Designing a minibinder against a bacterial TrpR-like protein

The surface that the binder covers on this target, a bacterial TrpR-like protein of the YerC/YecD family, is mostly helical, with a short stretch of loop at one edge. It presents arginines and lysines alongside a tyrosine, a glutamate and several small residues. The binder is a helical protein of 94 residues. All structures and binding effects described here are computed estimates, and none has been tested by experiment.

Target sequence: MKKPSTKEVDDLYNAILTLNSLDECRRFFRDLLTEYEIKEFVERWKAAQMLADGIPYTQIEAETGLSTRTIARVGRWLKKGKGGYSMMLKRTTK

Starting binder: SSASERLLRSLMRLLLAKMEEYVEGGKSPEAKARAVKEMERRLFSFMRSYSNDDEILDVLYELYEFIERLANSDNDDDEILEKFRSFVDSYLSQ

The predicted pose of the binder on its target:
């Protein structure tokens, strides 16, 4: 239906690229996102970290509360996506 | 293991049969949704059981890609089935 243009998406990405501190991230994303959306992002990021460490799905479900379907989707993108999870995992853990 | 490999092959045959049933039957949006949901249920259950086995999990992510392509297809269902059948047949012949 209503799909943002590439220019509109890149405008948001460029704004994100200007963030300089944890405080700025907290402020911007709290204004931009609902508390539920932030929780979902945090849990998906944790799932990506756990999947990269080889942790079984059942343990990821218990620790994140995410459904098997959501964990599988994160795993699919980690393995066959655009490389975004892998890139950020290398920068933050290995 | 030999047992987990045999179970994987059985899953592949089951998923292929389910996709064939949908594509070769009536291709309604409701029939597609039911077929995708059932194929995903079977796949995710298998993923939960074998998430410790990287080689099996790699194959499961390939199967997931085909299911996702079907779920997101508007008029490519026959092509997707043909490619999925080829993938499964190739795997089972080895």

The binder faces the target with its second helix (E40, F44, M47, R48), the following loop (S51) and its third helix (D58, Y61, E62, Y64, E65, E68). Each trial makes a pair of replacements in the parent, meaning the best design so far, and is judged against it. Replacements are always in the binder, and target residues are labelled as such.

Trial 1 combines R48K with D58V and comes out behind in the prediction. In the parent, R48 forms a salt bridge with target E61 and lies against target T68, while D58 pairs with target K79. Lysine keeps the positive charge but lacks arginine's broad guanidinium group, and valine has no charge at all. Either change could matter, but the variant has no reliable modelled pose to inspect.

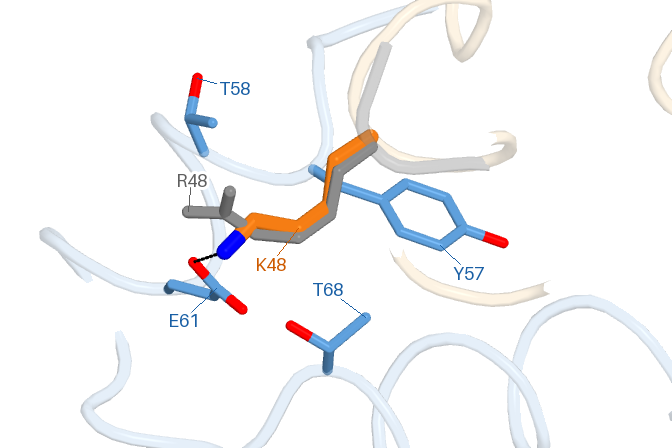
R48K near target Y57, T58, E61 and T68, with the old side chain gray, the new one orange and target residues blue. Each close-up shows one of several predicted models, with close polar atoms joined by dashes; only those that persist from model to model count as bonds in the text.

Trial 2, E65D with E68P, is expected to reduce affinity. Both third-helix glutamates rest against target R76, and E65 also forms a salt bridge with it and touches target K80. The variant cannot be placed with confidence. Aspartate has a shorter reach, and proline, lacking a backbone NH, may disturb the helix.

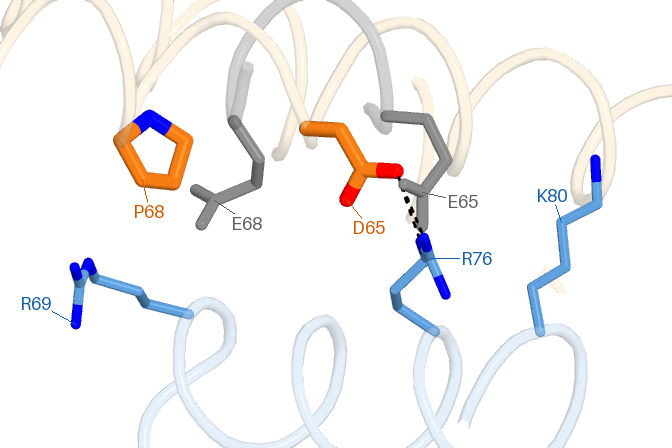
E65D and E68P near target R69, R76 and K80.

Trial 3 introduces R48Y and Y64R, and the pair underperforms in silico. Tyrosine cannot reproduce the salt bridge from R48 to target E61. Y64 lies against target A72 and R76, so an arginine here would bring positive charge to an already positive patch. With no dependable pose, both explanations remain inferences.

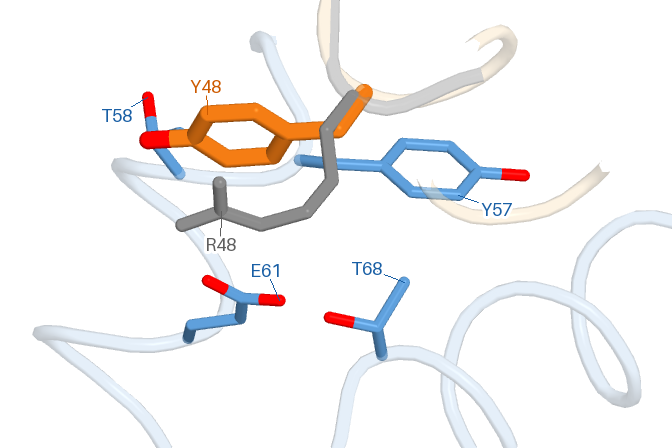
R48Y overlaid on the parent's pose, near target Y57, T58, E61 and T68.

In trial 4, Y64G and E68R are predicted to impair binding. Glycine removes the side chain that covers target A72 and R76, and arginine reverses a charge beside that same R76. Lost packing and repulsion are plausible causes, though the binding geometry is uncertain.

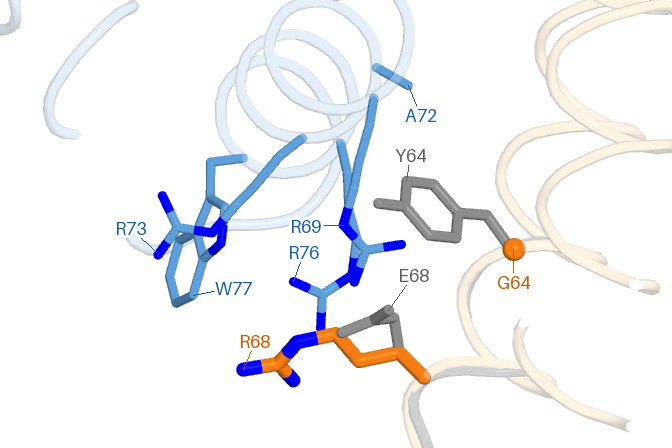
Y64G and E68R overlaid on the parent's pose, near target R69, A72, R73, R76 and W77.

With E40Q and R48H, trial 5 comes out behind in the prediction. These second-helix positions form salt bridges of opposite polarity, E40 with target R69 and R48 with target E61. Glutamine is neutral and histidine mostly so, which probably undoes both pairings. No convincing pose emerges.

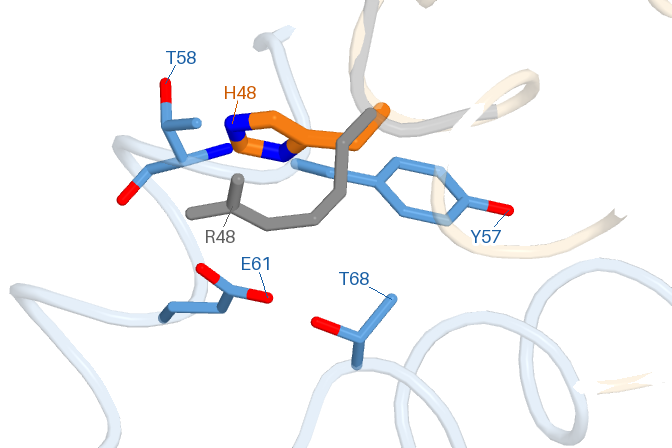
R48H overlaid on the parent's pose, near target Y57, T58, E61 and T68.

Trial 6 pairs E40Q with R48Y and is expected to reduce affinity. The same charges are removed, and the placement is again unresolved. Tyrosine does not make up for them, but since both positions change, the cost of each is unknown.

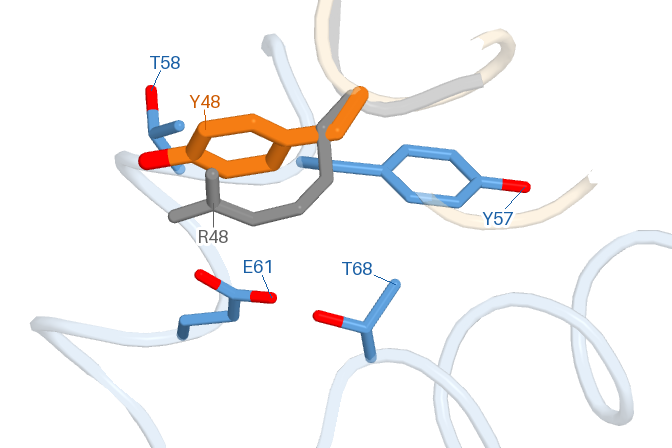
R48Y from trial 6 overlaid on the parent's pose, near target Y57, T58, E61 and T68.

Trial 7, S49R with L57M, outperforms the parent in silico. Neither original residue touches the target consistently, and the new R49, in the second helix, does not either. M57, in the third helix, now reaches target Y57, while binder Y64 gains contact with target R73. Methionine's long, flexible side chain may suit the aromatic ring, although an indirect contribution from R49 is possible. Both replacements are carried forward.

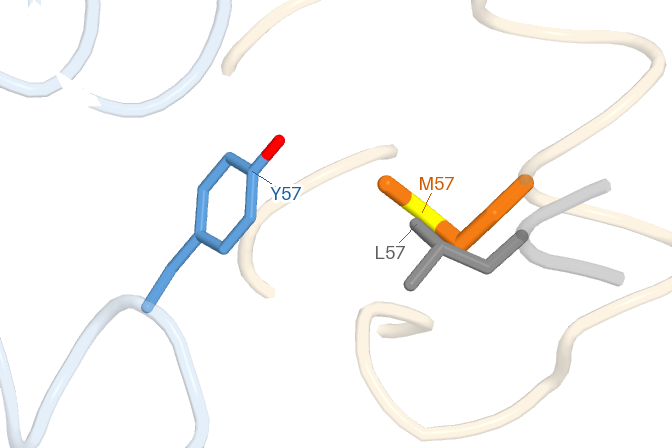
L57M beside target Y57.

In trial 8, E65G and E68D are predicted to improve binding greatly. In the current parent, E65 forms a salt bridge with target R76 and E68 pairs with target R69. Afterward, G65 only grazes R76, and the shorter D68 takes over as its partner. Elsewhere, binder N52 settles against target P56 and binder D58 pairs with target K80. Removing a side chain may let the helix seat differently while aspartate keeps the arginine paired, but neither replacement is isolated. This variant becomes the parent.

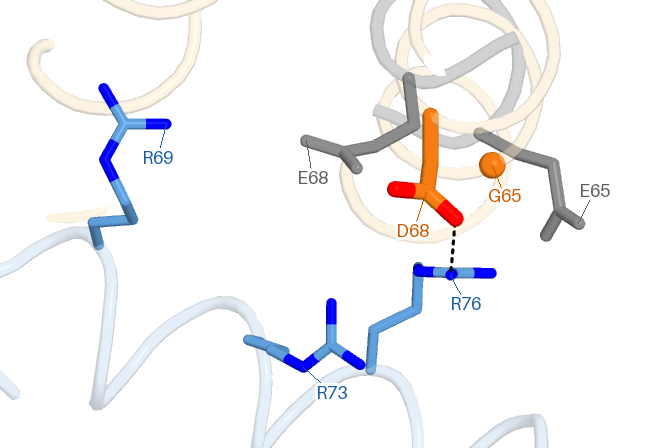
E68D and E65G near target R69, R73 and R76.

Trial 9 makes E40L and Y61L and falls far behind in the prediction. Leucine cannot pair with target R69 as E40 does. Nor can it match Y61, which hydrogen-bonds to target Y57 and spreads across target G75, R76, K79 and K80. A glycine leaves room on a helix surface for a flat ring, which may be why tyrosine fits here. The variant's own pose is too uncertain to interpret.

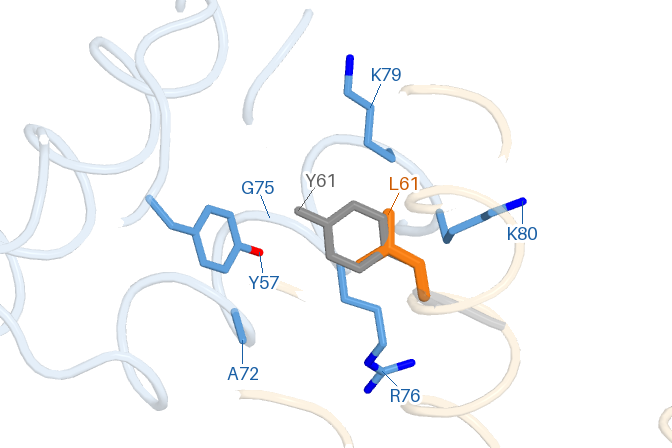
Y61L overlaid on the parent's pose, near target Y57, A72, G75, R76, K79 and K80.

Trial 10, R48E with Y64L, is expected to reduce affinity sharply. E48 hydrogen-bonds to target T68 but puts negative charge beside target E61, turning an attraction into a likely repulsion. L64 keeps contact with target A72 and R73 but not R76. Binder Y61 gains a backbone hydrogen bond with target R76, yet D68 loses its salt bridge there. At target Y57, binder M47 loses its packing and binder S51 its hydrogen bond to the backbone. The charge reversal is the more obvious suspect.

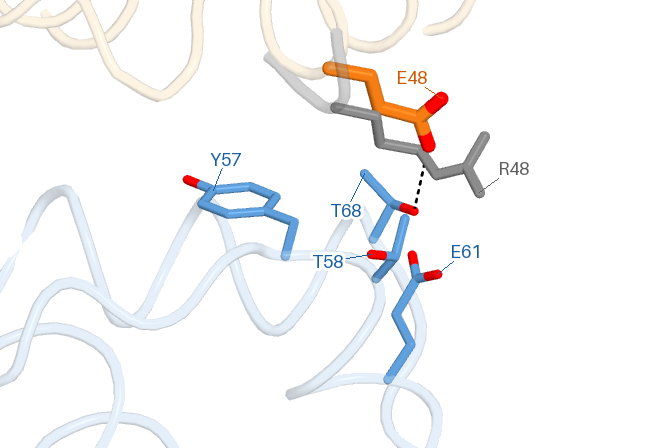
R48E near target Y57, T58, E61 and T68.

F44Y and M47I, in trial 11, underperform by a wide margin in silico. Both parent residues touch target A72, and neither new one does, although Y44 still meets target T68 and R69, and I47 still meets target Y57. An added hydroxyl and a shorter, branched side chain may fit this snug patch poorly. Binder D58 gains target K79 and binder Y61 gains target A72, but the S51 hydrogen bond and the D68 salt bridge disappear.

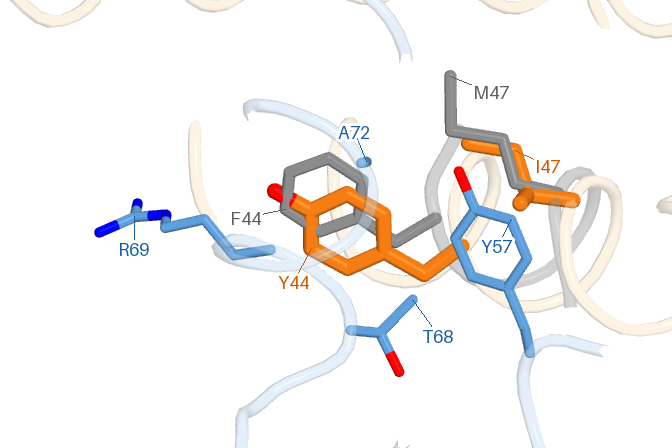
F44Y and M47I near target Y57, T68, R69 and A72.

Trial 12 brings together F44T and R48H, which are predicted to impair binding severely. Threonine is probably too small to cover target T68, R69 and A72 as phenylalanine does, and histidine is a poor substitute for arginine opposite target E61. The model offers no trustworthy arrangement to check this against.

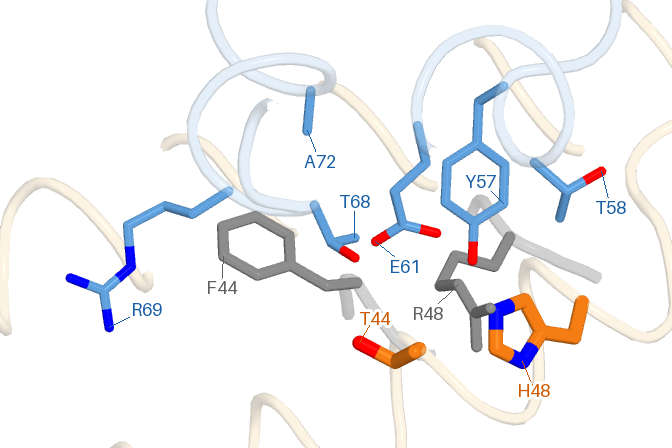
R48H and F44T near target Y57, T58, E61, T68, R69 and A72.

Trial 13, Y61F with D68E, comes out behind in the prediction. Without its hydroxyl, F61 cannot hydrogen-bond to target Y57, and it trades target K79 and K80 for target L51 and A72. The longer E68 pairs with target R73 instead of R76. Neighbouring contacts rearrange, with some gains, but binder F44 leaves target A72 and the S51 hydrogen bond goes. The tyrosine hydroxyl may help hold the binder in register.

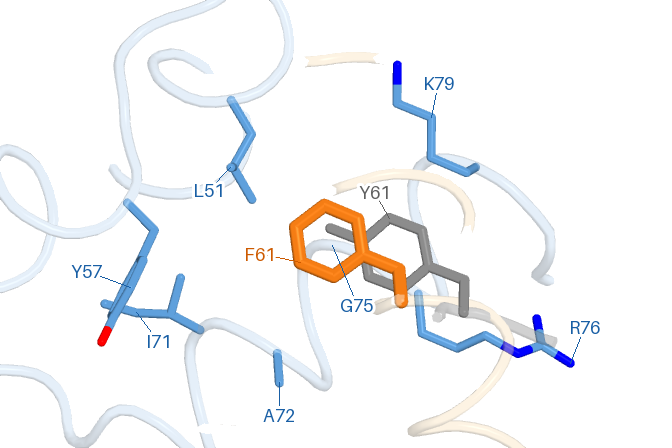
Y61F near target L51, Y57, I71, A72, G75, R76 and K79.

Trial 14 combines Y64L with A71E and is expected to enhance affinity. L64 covers target A72, R73 and R76 as the tyrosine did, so a ring seems unnecessary here. A71 has no lasting contact, whereas E71, further along the third helix, forms a salt bridge with target R69. That added pairing is a plausible source of the gain, though it is not tested alone. Both replacements stay in the parent. Leucine's success in this company also strengthens the suspicion against R48E in trial 10.

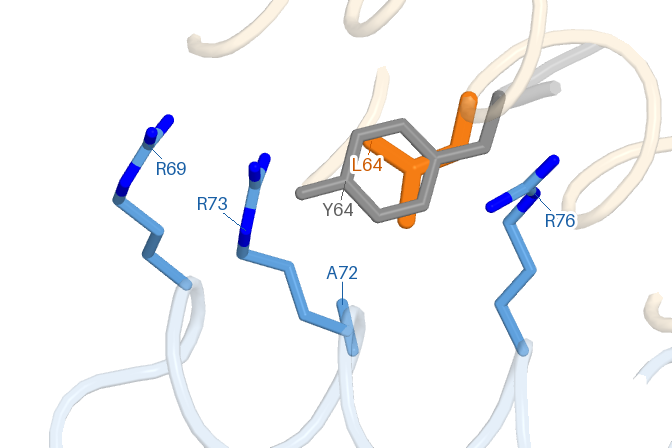
Y64L near target R69, A72, R73 and R76.

In trial 15, E40F and F44W underperform heavily in silico. F40 gives up the salt bridge with target R69 and lies across target T68, R69 and A72, while W44 reaches target Y57 and I71. Meanwhile, binder R48 loses its salt bridge with target E61, and binder S51 loses hold of target Y57 altogether. The bulkier rings appear to add packing at the expense of well-placed polar contacts.

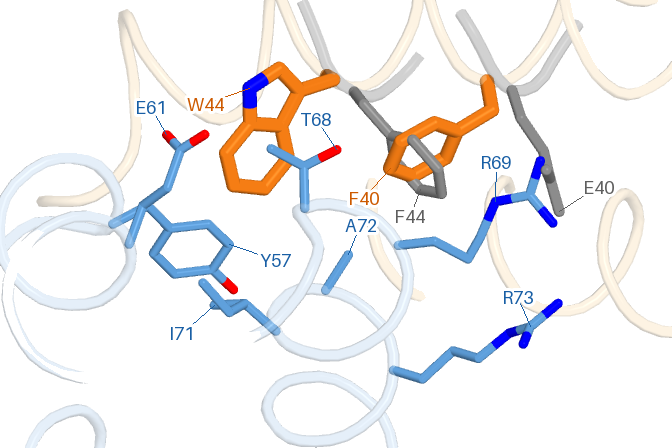
F44W and E40F near target Y57, E61, T68, R69, I71, A72 and R73.

Trial 16, M47I with Y61M, is predicted to impair binding substantially. I47 again keeps target Y57 but misses target A72. Of the tyrosine's broad footprint, M61 retains only target R76, suggesting that a flexible chain cannot stand in for the ring and hydroxyl. The S51 hydrogen bond and the pairing of binder D58 with target K80 are also lost.

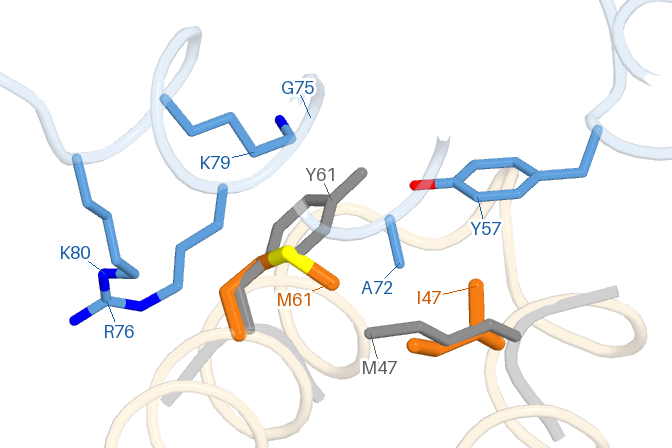
Y61M and M47I near target Y57, A72, G75, R76, K79 and K80.

With F44I and E62R, trial 17 comes out behind in the prediction. I44 touches target T68 and R69 but no longer A72. E62 pairs with target K80 in the parent, and R62 puts a like charge there instead. Binder M47 also parts from target Y57, and binder Y61 from target K80. Poorer packing and repulsion may both contribute.

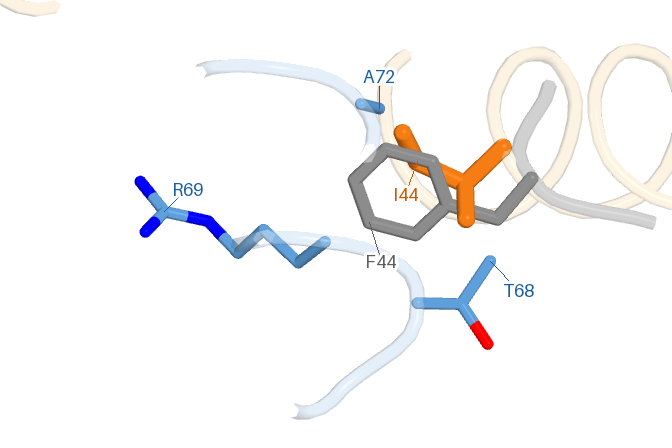
F44I near target T68, R69 and A72.

Trial 18 makes L7N and S51D, and predicted binding is essentially unchanged. Position 7, in the first helix, makes no regular target contact with either residue. In the loop, D51 keeps serine's packing and backbone hydrogen bond with target Y57 and also touches target P56. Either small polar side chain seems able to serve, and the parent is retained.

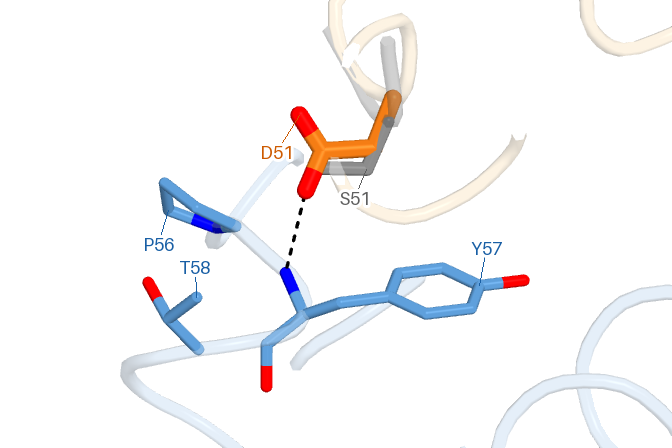
S51D near target P56, Y57 and T58.

Trial 19, M57E with D58A, is expected to reduce affinity markedly. E57 abandons methionine's contact with target Y57 and forms a salt bridge with target K79. A58 cannot pair with target K80 and scarcely reaches it, and the S51 hydrogen bond is lost. The new salt bridge apparently does not repay these losses.

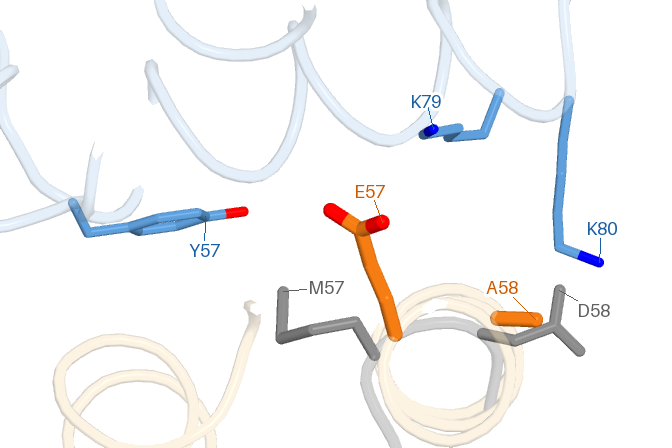
D58A and M57E near target Y57, K79 and K80.

The best design overall is that of trial 14, carrying S49R, L57M, Y64L, E65G, E68D and A71E. It comes out far ahead of the start in the prediction, with a confidently modelled interface in which binder D68 now pairs with target R73.

Final binder: SSASERLLRSLMRLLLAKMEEYVEGGKSPEAKARAVKEMERRLFSFMRRYSNDDEIMDVLYELLGFIDRLENSDNDDDEILEKFRSFVDSYLSQ

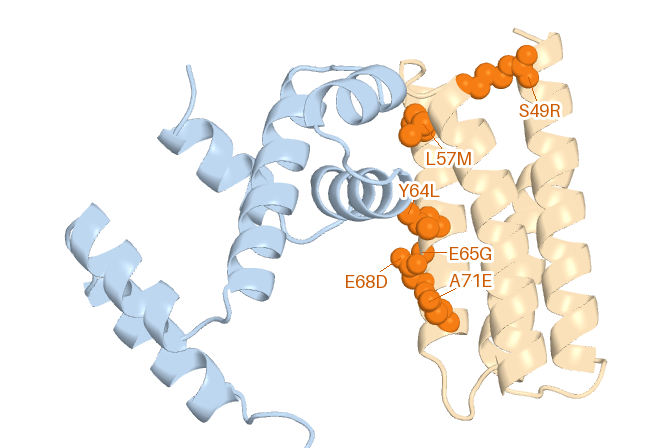
The final complex, with the target pale blue, the binder pale orange and side chains that differ from the start shown as orange spheres.

The predictions favor a binder with a well-fitted nonpolar centre and complementary charges around it. In the centre, they favor phenylalanine at binder position 44 over target T68, R69 and A72, methionines at 47 and 57 against target Y57, and tyrosine at 61, lying over target G75 and hydrogen-bonding to target Y57. Leucine suffices at 64. Binder position 51 suits serine or aspartate, bonded to the backbone of target Y57, a contact that many losing variants give up.

Around this centre, the predictions favor acids at binder positions 40 and 71 for target R69, at 58 and 62 for target K80, and a short one at 68 near target R73 and R76, accompanied by glycine at 65. Target E61 calls for the opposite charge, best supplied by arginine at binder position 48. Because the replacements come in pairs, these preferences are inferences. They argue against facing a charge with its like, putting proline in the third helix, substituting the aromatic residues at binder positions 44 and 61, and adding bulk that displaces existing polar contacts.